Interviewer: The target is a DUF317 domain-containing protein from Catenulispora, possibly just one domain of it, and the binder is a nanobody. Both are numbered straight along the chain, without an antibody numbering scheme.

Target: MNPTPTAPPETGGLTESLTARGWIHTKPMSLDPQWRSVRESLEDPDGRLHLDAAVYPDGHLVAHLSAEATRSAAGGLITPGWMADLSEWPREAILAAITAATAEPEPDLPDTLKQAGWEQLADIRQAGRLLERSWTSPDGSASLTWAPADDHDLGGWGVIREIDGERLEANASQHTPPAILTALALTAANTTE

Starting nanobody: QVKLQQSGGGLVQPGGSLRLSCAASESISFNQAIGWYRQAPGNQRELVATIVSSRFSLYADSVKGRFTISRDNAKNTVYLQMNNLEPGDTAVYYCNLNDNYFDDDAEQYWGQGTQVTVSS

This is the structural model for those sequences.
Amino acid sequence: MNPTPTAPPETGGLTESLTARGWIHTKPMSLDPQWRSVRESLEDPDGRLHLDAAVYPDGHLVAHLSAEATRSAAGGLITPGWMADLSEWPREAILAAITAATAEPEPDLPDTLKQAGWEQLADIRQAGRLLERSWTSPDGSASLTWAPADDHDLGGWGVIREIDGERLEANASQHTPPAILTALALTAANTTE
Amino acid sequence: QVKLQQSGGGLVQPGGSLRLSCAASESISFNQAIGWYRQAPGNQRELVATIVSSRFSLYADSVKGRFTISRDNAKNTVYLQMNNLEPGDTAVYYCNLNDNYFDDDAEQYWGQGTQVTVSS
Repeated sequence: MNPTPTAPPETGGLTESLTARGWIHTKPMSLDPQWRSVRESLEDPDGRLHLDAAVYPDGHLVAHLSAEATRSAAGGLITPGWMADLSEWPREAILAAITAATAEPEPDLPDTLKQAGWEQLADIRQAGRLLERSWTSPDGSASLTWAPADDHDLGGWGVIREIDGERLEANASQHTPPAILTALALTAANTTE
Repeated sequence: QVKLQQSGGGLVQPGGSLRLSCAASESISFNQAIGWYRQAPGNQRELVATIVSSRFSLYADSVKGRFTISRDNAKNTVYLQMNNLEPGDTAVYYCNLNDNYFDDDAEQYWGQGTQVTVSS
């Protein structure tokens, strides 16, 4: 870490990229007085997607991407809400996930992974009830997992990926668009090839 | 309404170890922060350690390298492993759940407190 006094840490350009895409802050940028993290909250131009981010003095990033449930005028659910924890992921991977969250049509997750050489593993079941469905990368350095909710567990999605000796994890709720998880799993790590 | 049930604590000699537990009555969501504060006699309550996301933990400088916070999602329980304890760690330790750590007005939930005493 450079000991020279500098401006408060930023999100590594993440929120600048989003404001360039028309995202707006939903509240003033703030500094947490205890941890000295810089906190930002943004929403996309349609008011559907939200990003909550905090950058700590040592460079750690907390990043949560979410969407509100949408309802008809009568109150019936049209689109469920969701949230994904993208903390510690590289900026480029987070931006790819955000792009994937707005993509239409939404790509098919099993086909996308299969085309990338990933293998779907045998489902894990107990007494016929599905507990887990997962995929692993060709070299074994990454996995993507889905689990249904039950009485004791919210379920959802998980991505684990090893990049340059660092283990990255993302967790996301049940209704998170699968394209977000595939974008995290497949985005180039360190170099464009 | 979330309830927090604490356990652990007690009396230990300097250099010793203790483990605190805090069980939440409900599943902990991504926006919530759960962790530990402490309050010594004559001092204000201070943050010790917290889990801010499913994978990210923060520590006060005074406990870094000695304390480890962890959680067991199946039991909705968070643990504070306290190693190499010093007399300055003597305090009442409180479990805390912040309902949304990005919102300064978020609801706070507190456990009942447990005494940790480190004496020579």

What is the site like?

Designer: It is mostly strands, with some flanking loops. The target offers hydrophobic surface at W35, Y56, V62 and M83, basic side chains at K27 and R39, and acidic ones including D52, D85 and E169. All three CDRs reach it, as does the binder's framework residue L47. Every structure and binding effect discussed here is computed, and none is measured.

Interviewer: Take F30L/S53G/F102N. In CDR1, F30 rests against the target's M83, N171 and A172. In CDR2, S53 hydrogen-bonds to target D85. In CDR3, F102 covers target D52, A53, A54 and V62, and its backbone bonds to K27. What happens?

Designer: Predicted binding is greatly reduced, and the variant has no reliable placement on the target. Losing two aromatic rings and a hydroxyl probably removes too much support, though the three effects can't be separated.

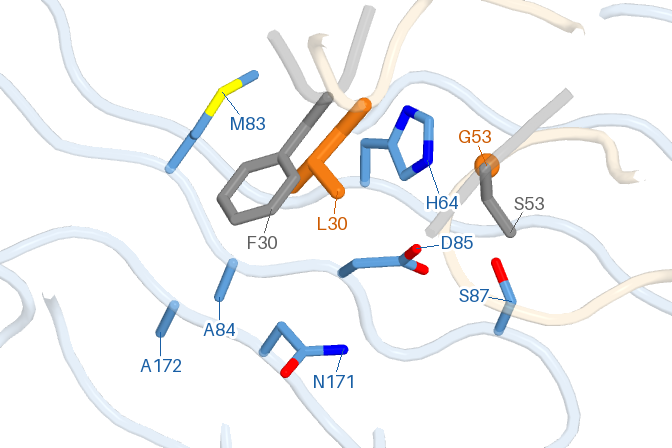
F30L and S53G near target M83, D85 and N171, with old side chains gray, new ones orange and target residues blue. These views use one predicted model apiece and draw its polar contacts as dashes; the text follows the consensus of the predictions, so the two can differ.

Interviewer: What about N98D/Y101M in CDR3? N98 has no lasting target contact, and Y101 only grazes the target's R39.

Designer: This is a better predicted binder, and both edits carry forward. D98 still makes no steady contact, but the M101 backbone hydrogen-bonds to target R39, while binder F56 leaves target V62. A flexible methionine may let the loop settle, or D98 may act indirectly.

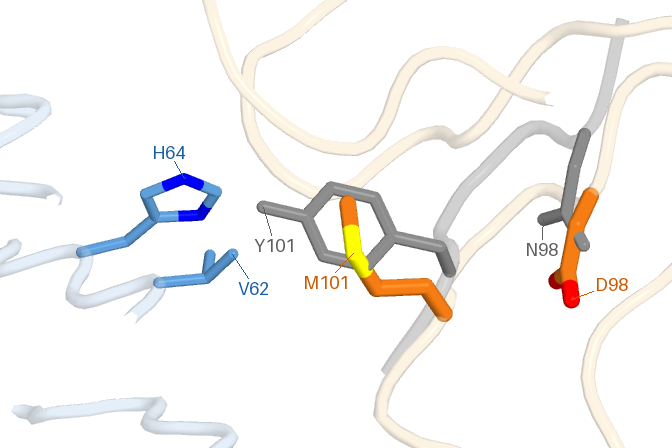
Y101M and N98D, with target V62 and H64.

Interviewer: D103R reverses a charge in CDR3, where the aspartate just brushes target K27. How does it fare?

Designer: Predicted binding is reduced, so D103 stays. Arginine makes equally little contact, and binder N31 loses its hydrogen bonds to target D52 and H64. A positive charge near the target's lysine may be unfavorable.

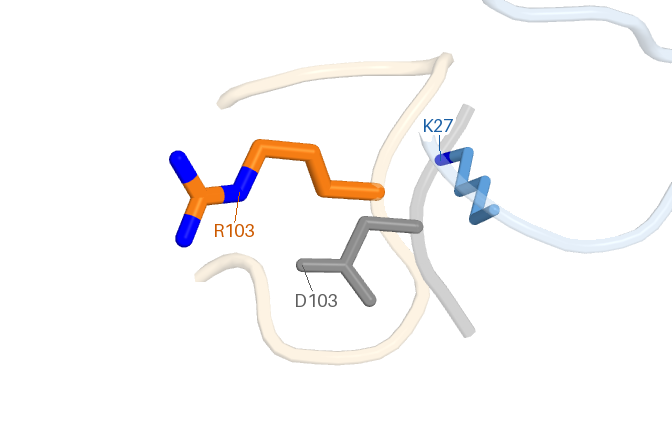
D103R beside target K27.

Interviewer: And S54R/M101A? In CDR2, S54 hydrogen-bonds to target D85 and N171, while M101 has that backbone bond to R39.

Designer: The variant is a much poorer predicted binder, with no dependable pose. Arginine may be too large for the serine's place, and alanine may support CDR3 less well. Either could be responsible.

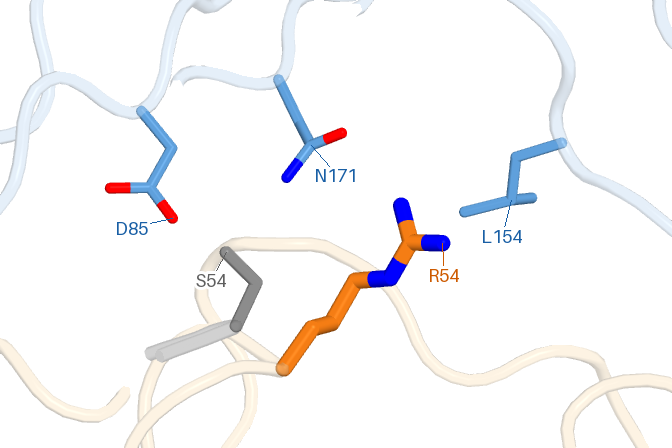
S54R with target D85, L154 and N171.

Interviewer: L58P changes a CDR2 leucine that lies against the target's W35 and Y56. What does that do?

Designer: It improves predicted binding and joins the best design so far. Proline keeps both contacts. Elsewhere on the binder, T50 gains a hydrogen bond to target W35, V52 meets target Y56, and Y37 meets target Q34. Proline restricts the backbone and sits well against aromatic rings, so it may hold this stretch in a favorable shape.

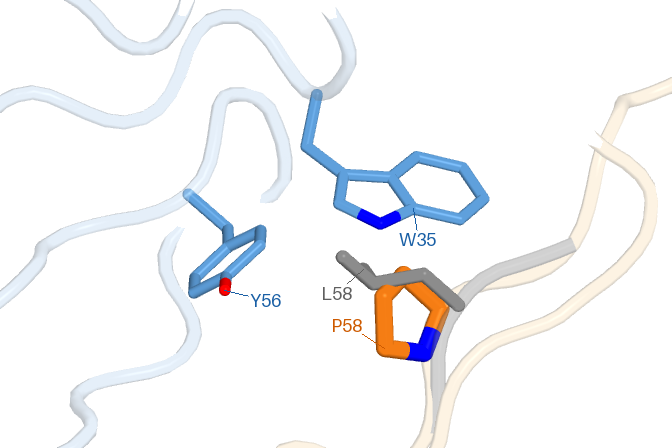
L58P against target W35 and Y56.

Interviewer: V52I/S53T/F56Y makes three conservative edits in CDR2. At this point V52 touches target Y56 and V62, S53 touches V62, and F56 touches target Y56 and H60. What is the result?

Designer: Predicted binding is improved, and all three are kept. I52 stays on target Y56, while T53 reaches target S87 and hydrogen-bonds to E88. The binder's new Y56 retains the ring contacts and adds a hydrogen bond to target D58, and binder R55 gains a salt bridge with target E166. These links to acidic residues plausibly outweigh the bonds that binder N31 loses, but no single edit can take the credit.

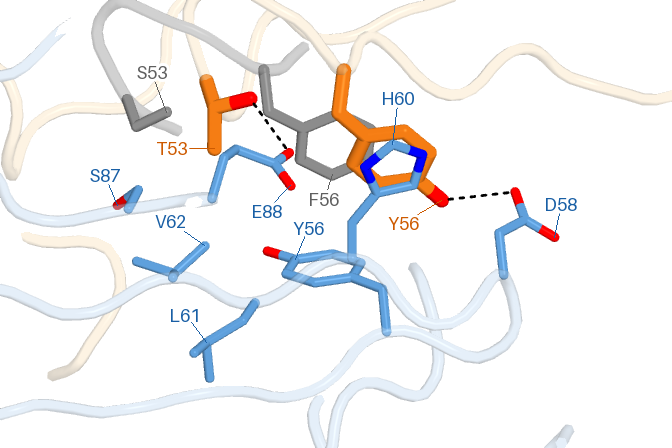
F56Y and S53T among target Y56, D58, H60, S87 and E88.

Interviewer: Consider F30T/T50I/F102L. F30 now lies across target H64, M83, A84 and D85. T50 bonds to W35, and F102 spans R39, D52, A53, A54 and V62, with its backbone bond to K27.

Designer: Predicted binding is sharply reduced. T30 touches only target D85, I50 has no hydroxyl for W35, and L102 keeps much of its patch but loses K27 and R39. The smaller side chains and missing hydrogen bonds probably both matter.

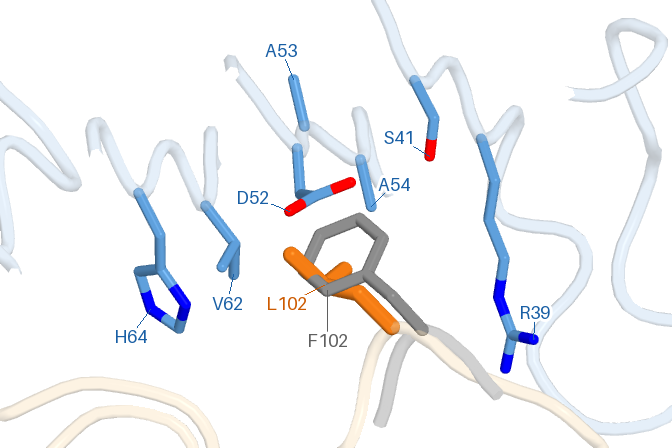
F102L with target R39, D52, A53, A54 and V62.

Interviewer: How about I52V/T53R/P58T? I52 contacts target Y56, T53 contacts S87 and bonds to E88, and P58 sits against W35.

Designer: That gives a far poorer predicted binder, in a shifted pose. V52 and R53 hardly reach the target. T58 touches target W35 and Y56, but binder T50 loses its bond to W35. Arginine might seem to suit the acidic surroundings, yet it forms no salt bridge here.

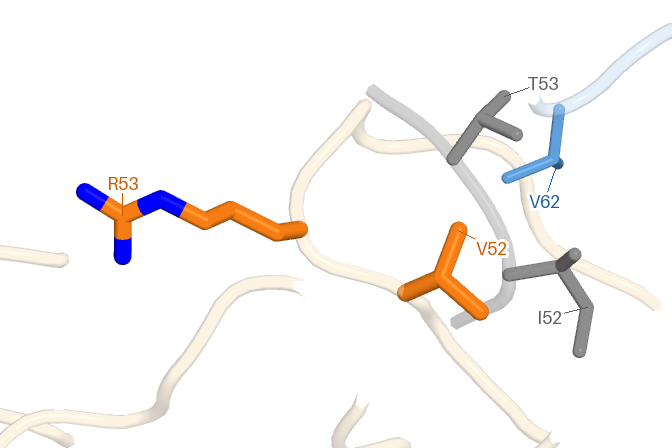
T53R and I52V near target V62, with the old binder laid onto the new pose.

Interviewer: T53S/F102I/D103N alters the threonine bonded to target E88, the ring over A53, A54 and V62, and the aspartate at the edge of K27. Where does that lead?

Designer: To greatly reduced predicted binding, without a trustworthy pose. Isoleucine is hydrophobic, but its branched shape may substitute badly for a flat ring. The other two edits could also contribute.

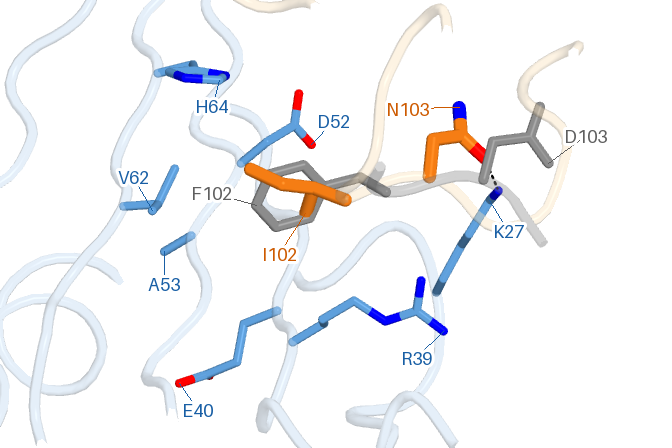
F102I and D103N with target K27, R39, D52, A53 and V62.

Interviewer: By now binder S54 has only a glancing contact with target E169. What does S54V do?

Designer: It reduces predicted binding. Valine makes fuller contact with E169, but neighboring binder T53 loses target E88, and F30 moves from target H64 toward N171 and A172. A branched, nonpolar side chain may unsettle this part of the loop.

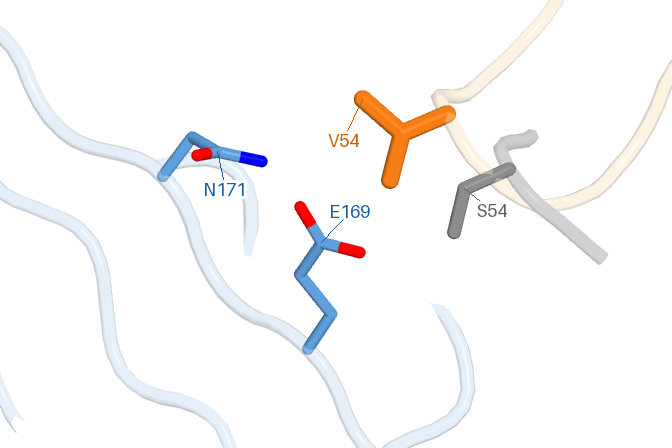
S54V beside target E169 and N171.

Interviewer: Y56L replaces the binder tyrosine that touches target Y56 and H60 and hydrogen-bonds to D58. How does it compare?

Designer: It is a poorer predicted binder. Leucine still meets target Y56 and H60 but cannot bond to D58, and the binder's T50 and T53 lose contacts too. Hydrophobic bulk alone seems insufficient here.

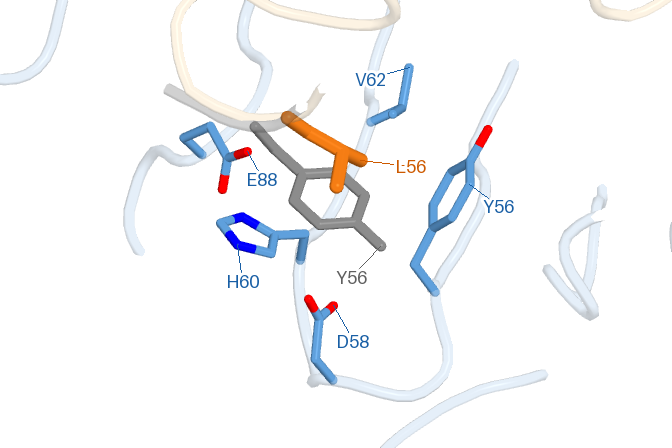
Binder edit Y56L with target Y56, D58 and H60.

Interviewer: And F30Y/P58S, which changes the ring over target H64, M83, A84 and D85 and the proline against W35?

Designer: Predicted binding is heavily reduced. Y30 retains only target M83 and D85. S58 still touches W35, but the hydrogen bonds from binder T50 and T53 disappear. The added hydroxyl may fit poorly, or serine may loosen CDR2; this pair can't tell us which.

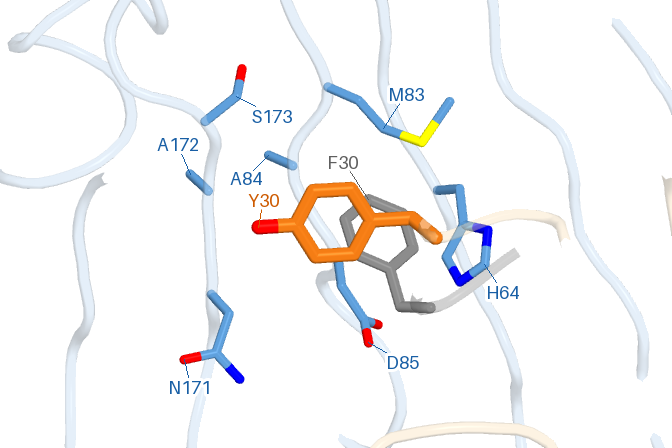
F30Y with target H64, M83, A84 and D85.

Interviewer: T50I/Y56I/P58A puts aliphatic side chains at three CDR2 positions. T50 bonds to target W35, binder Y56 bonds to D58, and P58 rests on W35. What follows?

Designer: A much poorer predicted binder. I50 and A58 still touch target W35, and I56 touches H60 and E88, but both hydrogen bonds are gone. So are the links from binder T53 to target E88 and binder R55 to target E166. CDR2 appears to need its polar partners as well as surface contact.

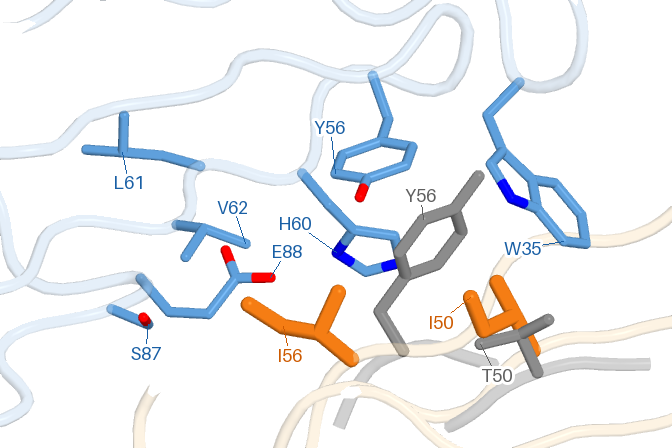
Binder edits Y56I and T50I with target W35, Y56, H60 and E88.

Interviewer: What about Y56R/D104S? The binder's tyrosine sits among target Y56, D58 and H60, and D104 in CDR3 forms a salt bridge with R39.

Designer: Predicted binding is strongly reduced, and no convincing pose emerges. Arginine could in principle pair with target D58, but the variant gives up an aromatic ring and a salt bridge together, which may be too much.

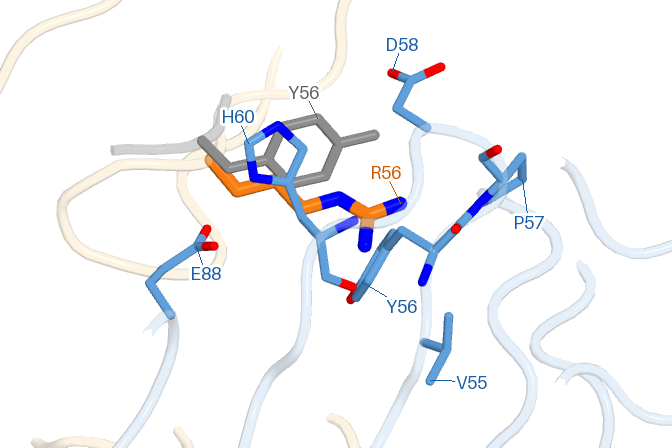
Binder edit Y56R near target Y56, D58 and H60, with the variant laid onto the earlier design's pose.

Interviewer: M101F/D104I also changes that salt-bridging aspartate, along with the methionine that touches target H64 and bonds to R39 through its backbone. How does it do?

Designer: It is a far poorer predicted binder. F101 keeps both contacts and adds target V62, but I104 only skims P33 and R39, and binder F30 and T50 lose contacts. The missing charge pair is a likely cause, though the larger ring may also displace its neighbors.

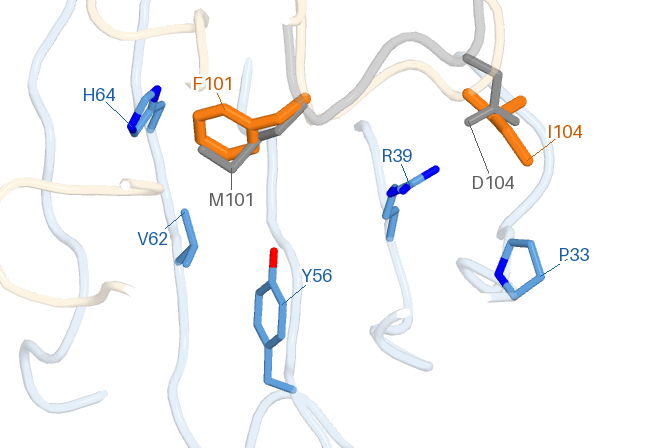
M101F and D104I with target P33, R39, V62 and H64.

Interviewer: R55H changes the CDR2 arginine that lies along target E88 and pairs with E166. What is the effect?

Designer: Predicted binding is reduced. Histidine hydrogen-bonds to target E169 instead, and binder T53 loses its bond to E88. Being shorter and mostly uncharged, histidine probably serves this acidic cluster less well.

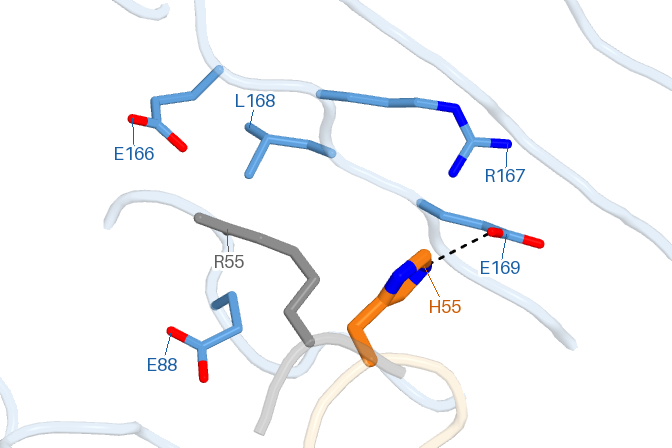
R55H among target E88, E166 and E169.

Interviewer: F30N/F102R makes two aromatic positions polar. F30 covers target H64 and M83 through D85, and F102 covers the patch around A53, A54 and V62. What comes of it?

Designer: A large reduction in predicted binding, with no credible placement. Target D52 is nearby as a possible partner for arginine, but both patches have nonpolar surface that phenylalanine probably covers better.

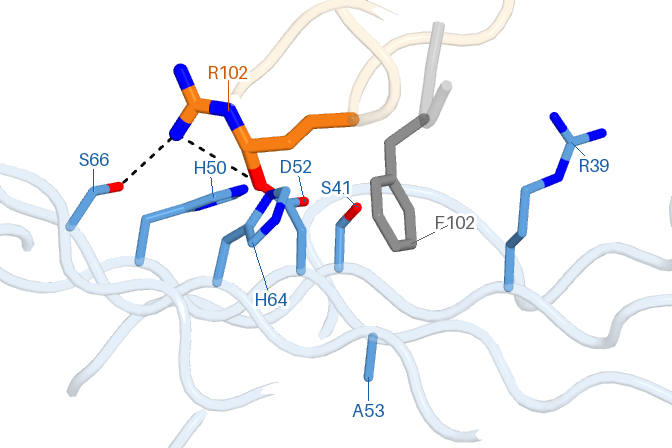
F102R with target R39, D52, A53 and H64.

Interviewer: And P58S on its own, replacing the proline against target W35?

Designer: Even alone, it makes a much poorer predicted binder. Serine still touches W35, but binder T50 loses its hydrogen bond there, and F30 leaves target H64. This edit could therefore account for the F30Y/P58S result. That T50 bond appears with proline and is absent whenever proline is replaced, which suggests a role in shaping CDR2.

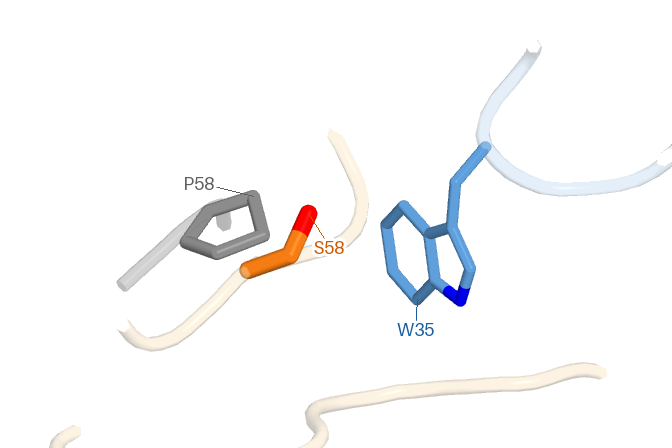
P58S beside target W35.

Interviewer: Which design is best overall?

Designer: The one carrying V52I/S53T/F56Y/L58P/N98D/Y101M. Its predicted binding is greatly improved over the start, and its interface is modelled with confidence.

Final nanobody: QVKLQQSGGGLVQPGGSLRLSCAASESISFNQAIGWYRQAPGNQRELVATIITSRYSPYADSVKGRFTISRDNAKNTVYLQMNNLEPGDTAVYYCNLDDNMFDDDAEQYWGQGTQVTVSS

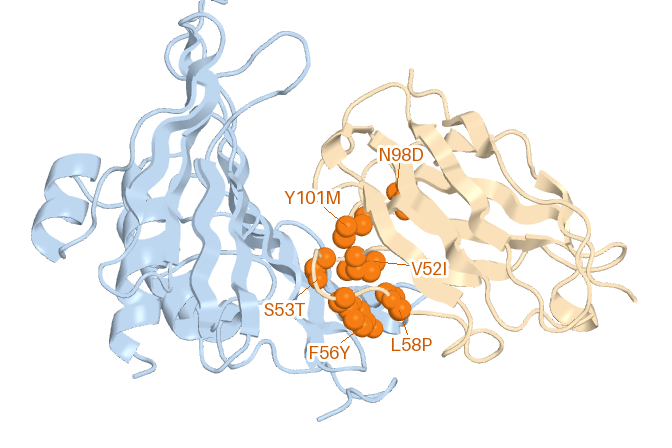
The whole final complex, with the target pale blue, the binder pale orange and the side chains that differ from the start as orange spheres.

Interviewer: So what does this target want from a binder?

Designer: The predictions favor a firmly shaped CDR2 with well-placed polar groups. That means proline at binder position 58 against target W35, tyrosine at 56 to reach target D58, and arginine at 55 for target E166. Serine is preferred over valine at 54. Binder T50 and T53 add hydrogen bonds to target W35 and E88, while I52 and the framework's Y37 and L47 contact target Y56, Q34 and W35.

They also favor keeping the binder's F30 over target M83, F102 over target A53, A54 and V62, and M101 and D104 engaged with target R39, although these positions were only changed alongside others.

The edits to avoid, on these predictions, are replacing the proline, reversing the charge at binder position 103, shrinking the aromatic rings, and trading hydrogen-bonding or charged side chains for purely hydrophobic ones.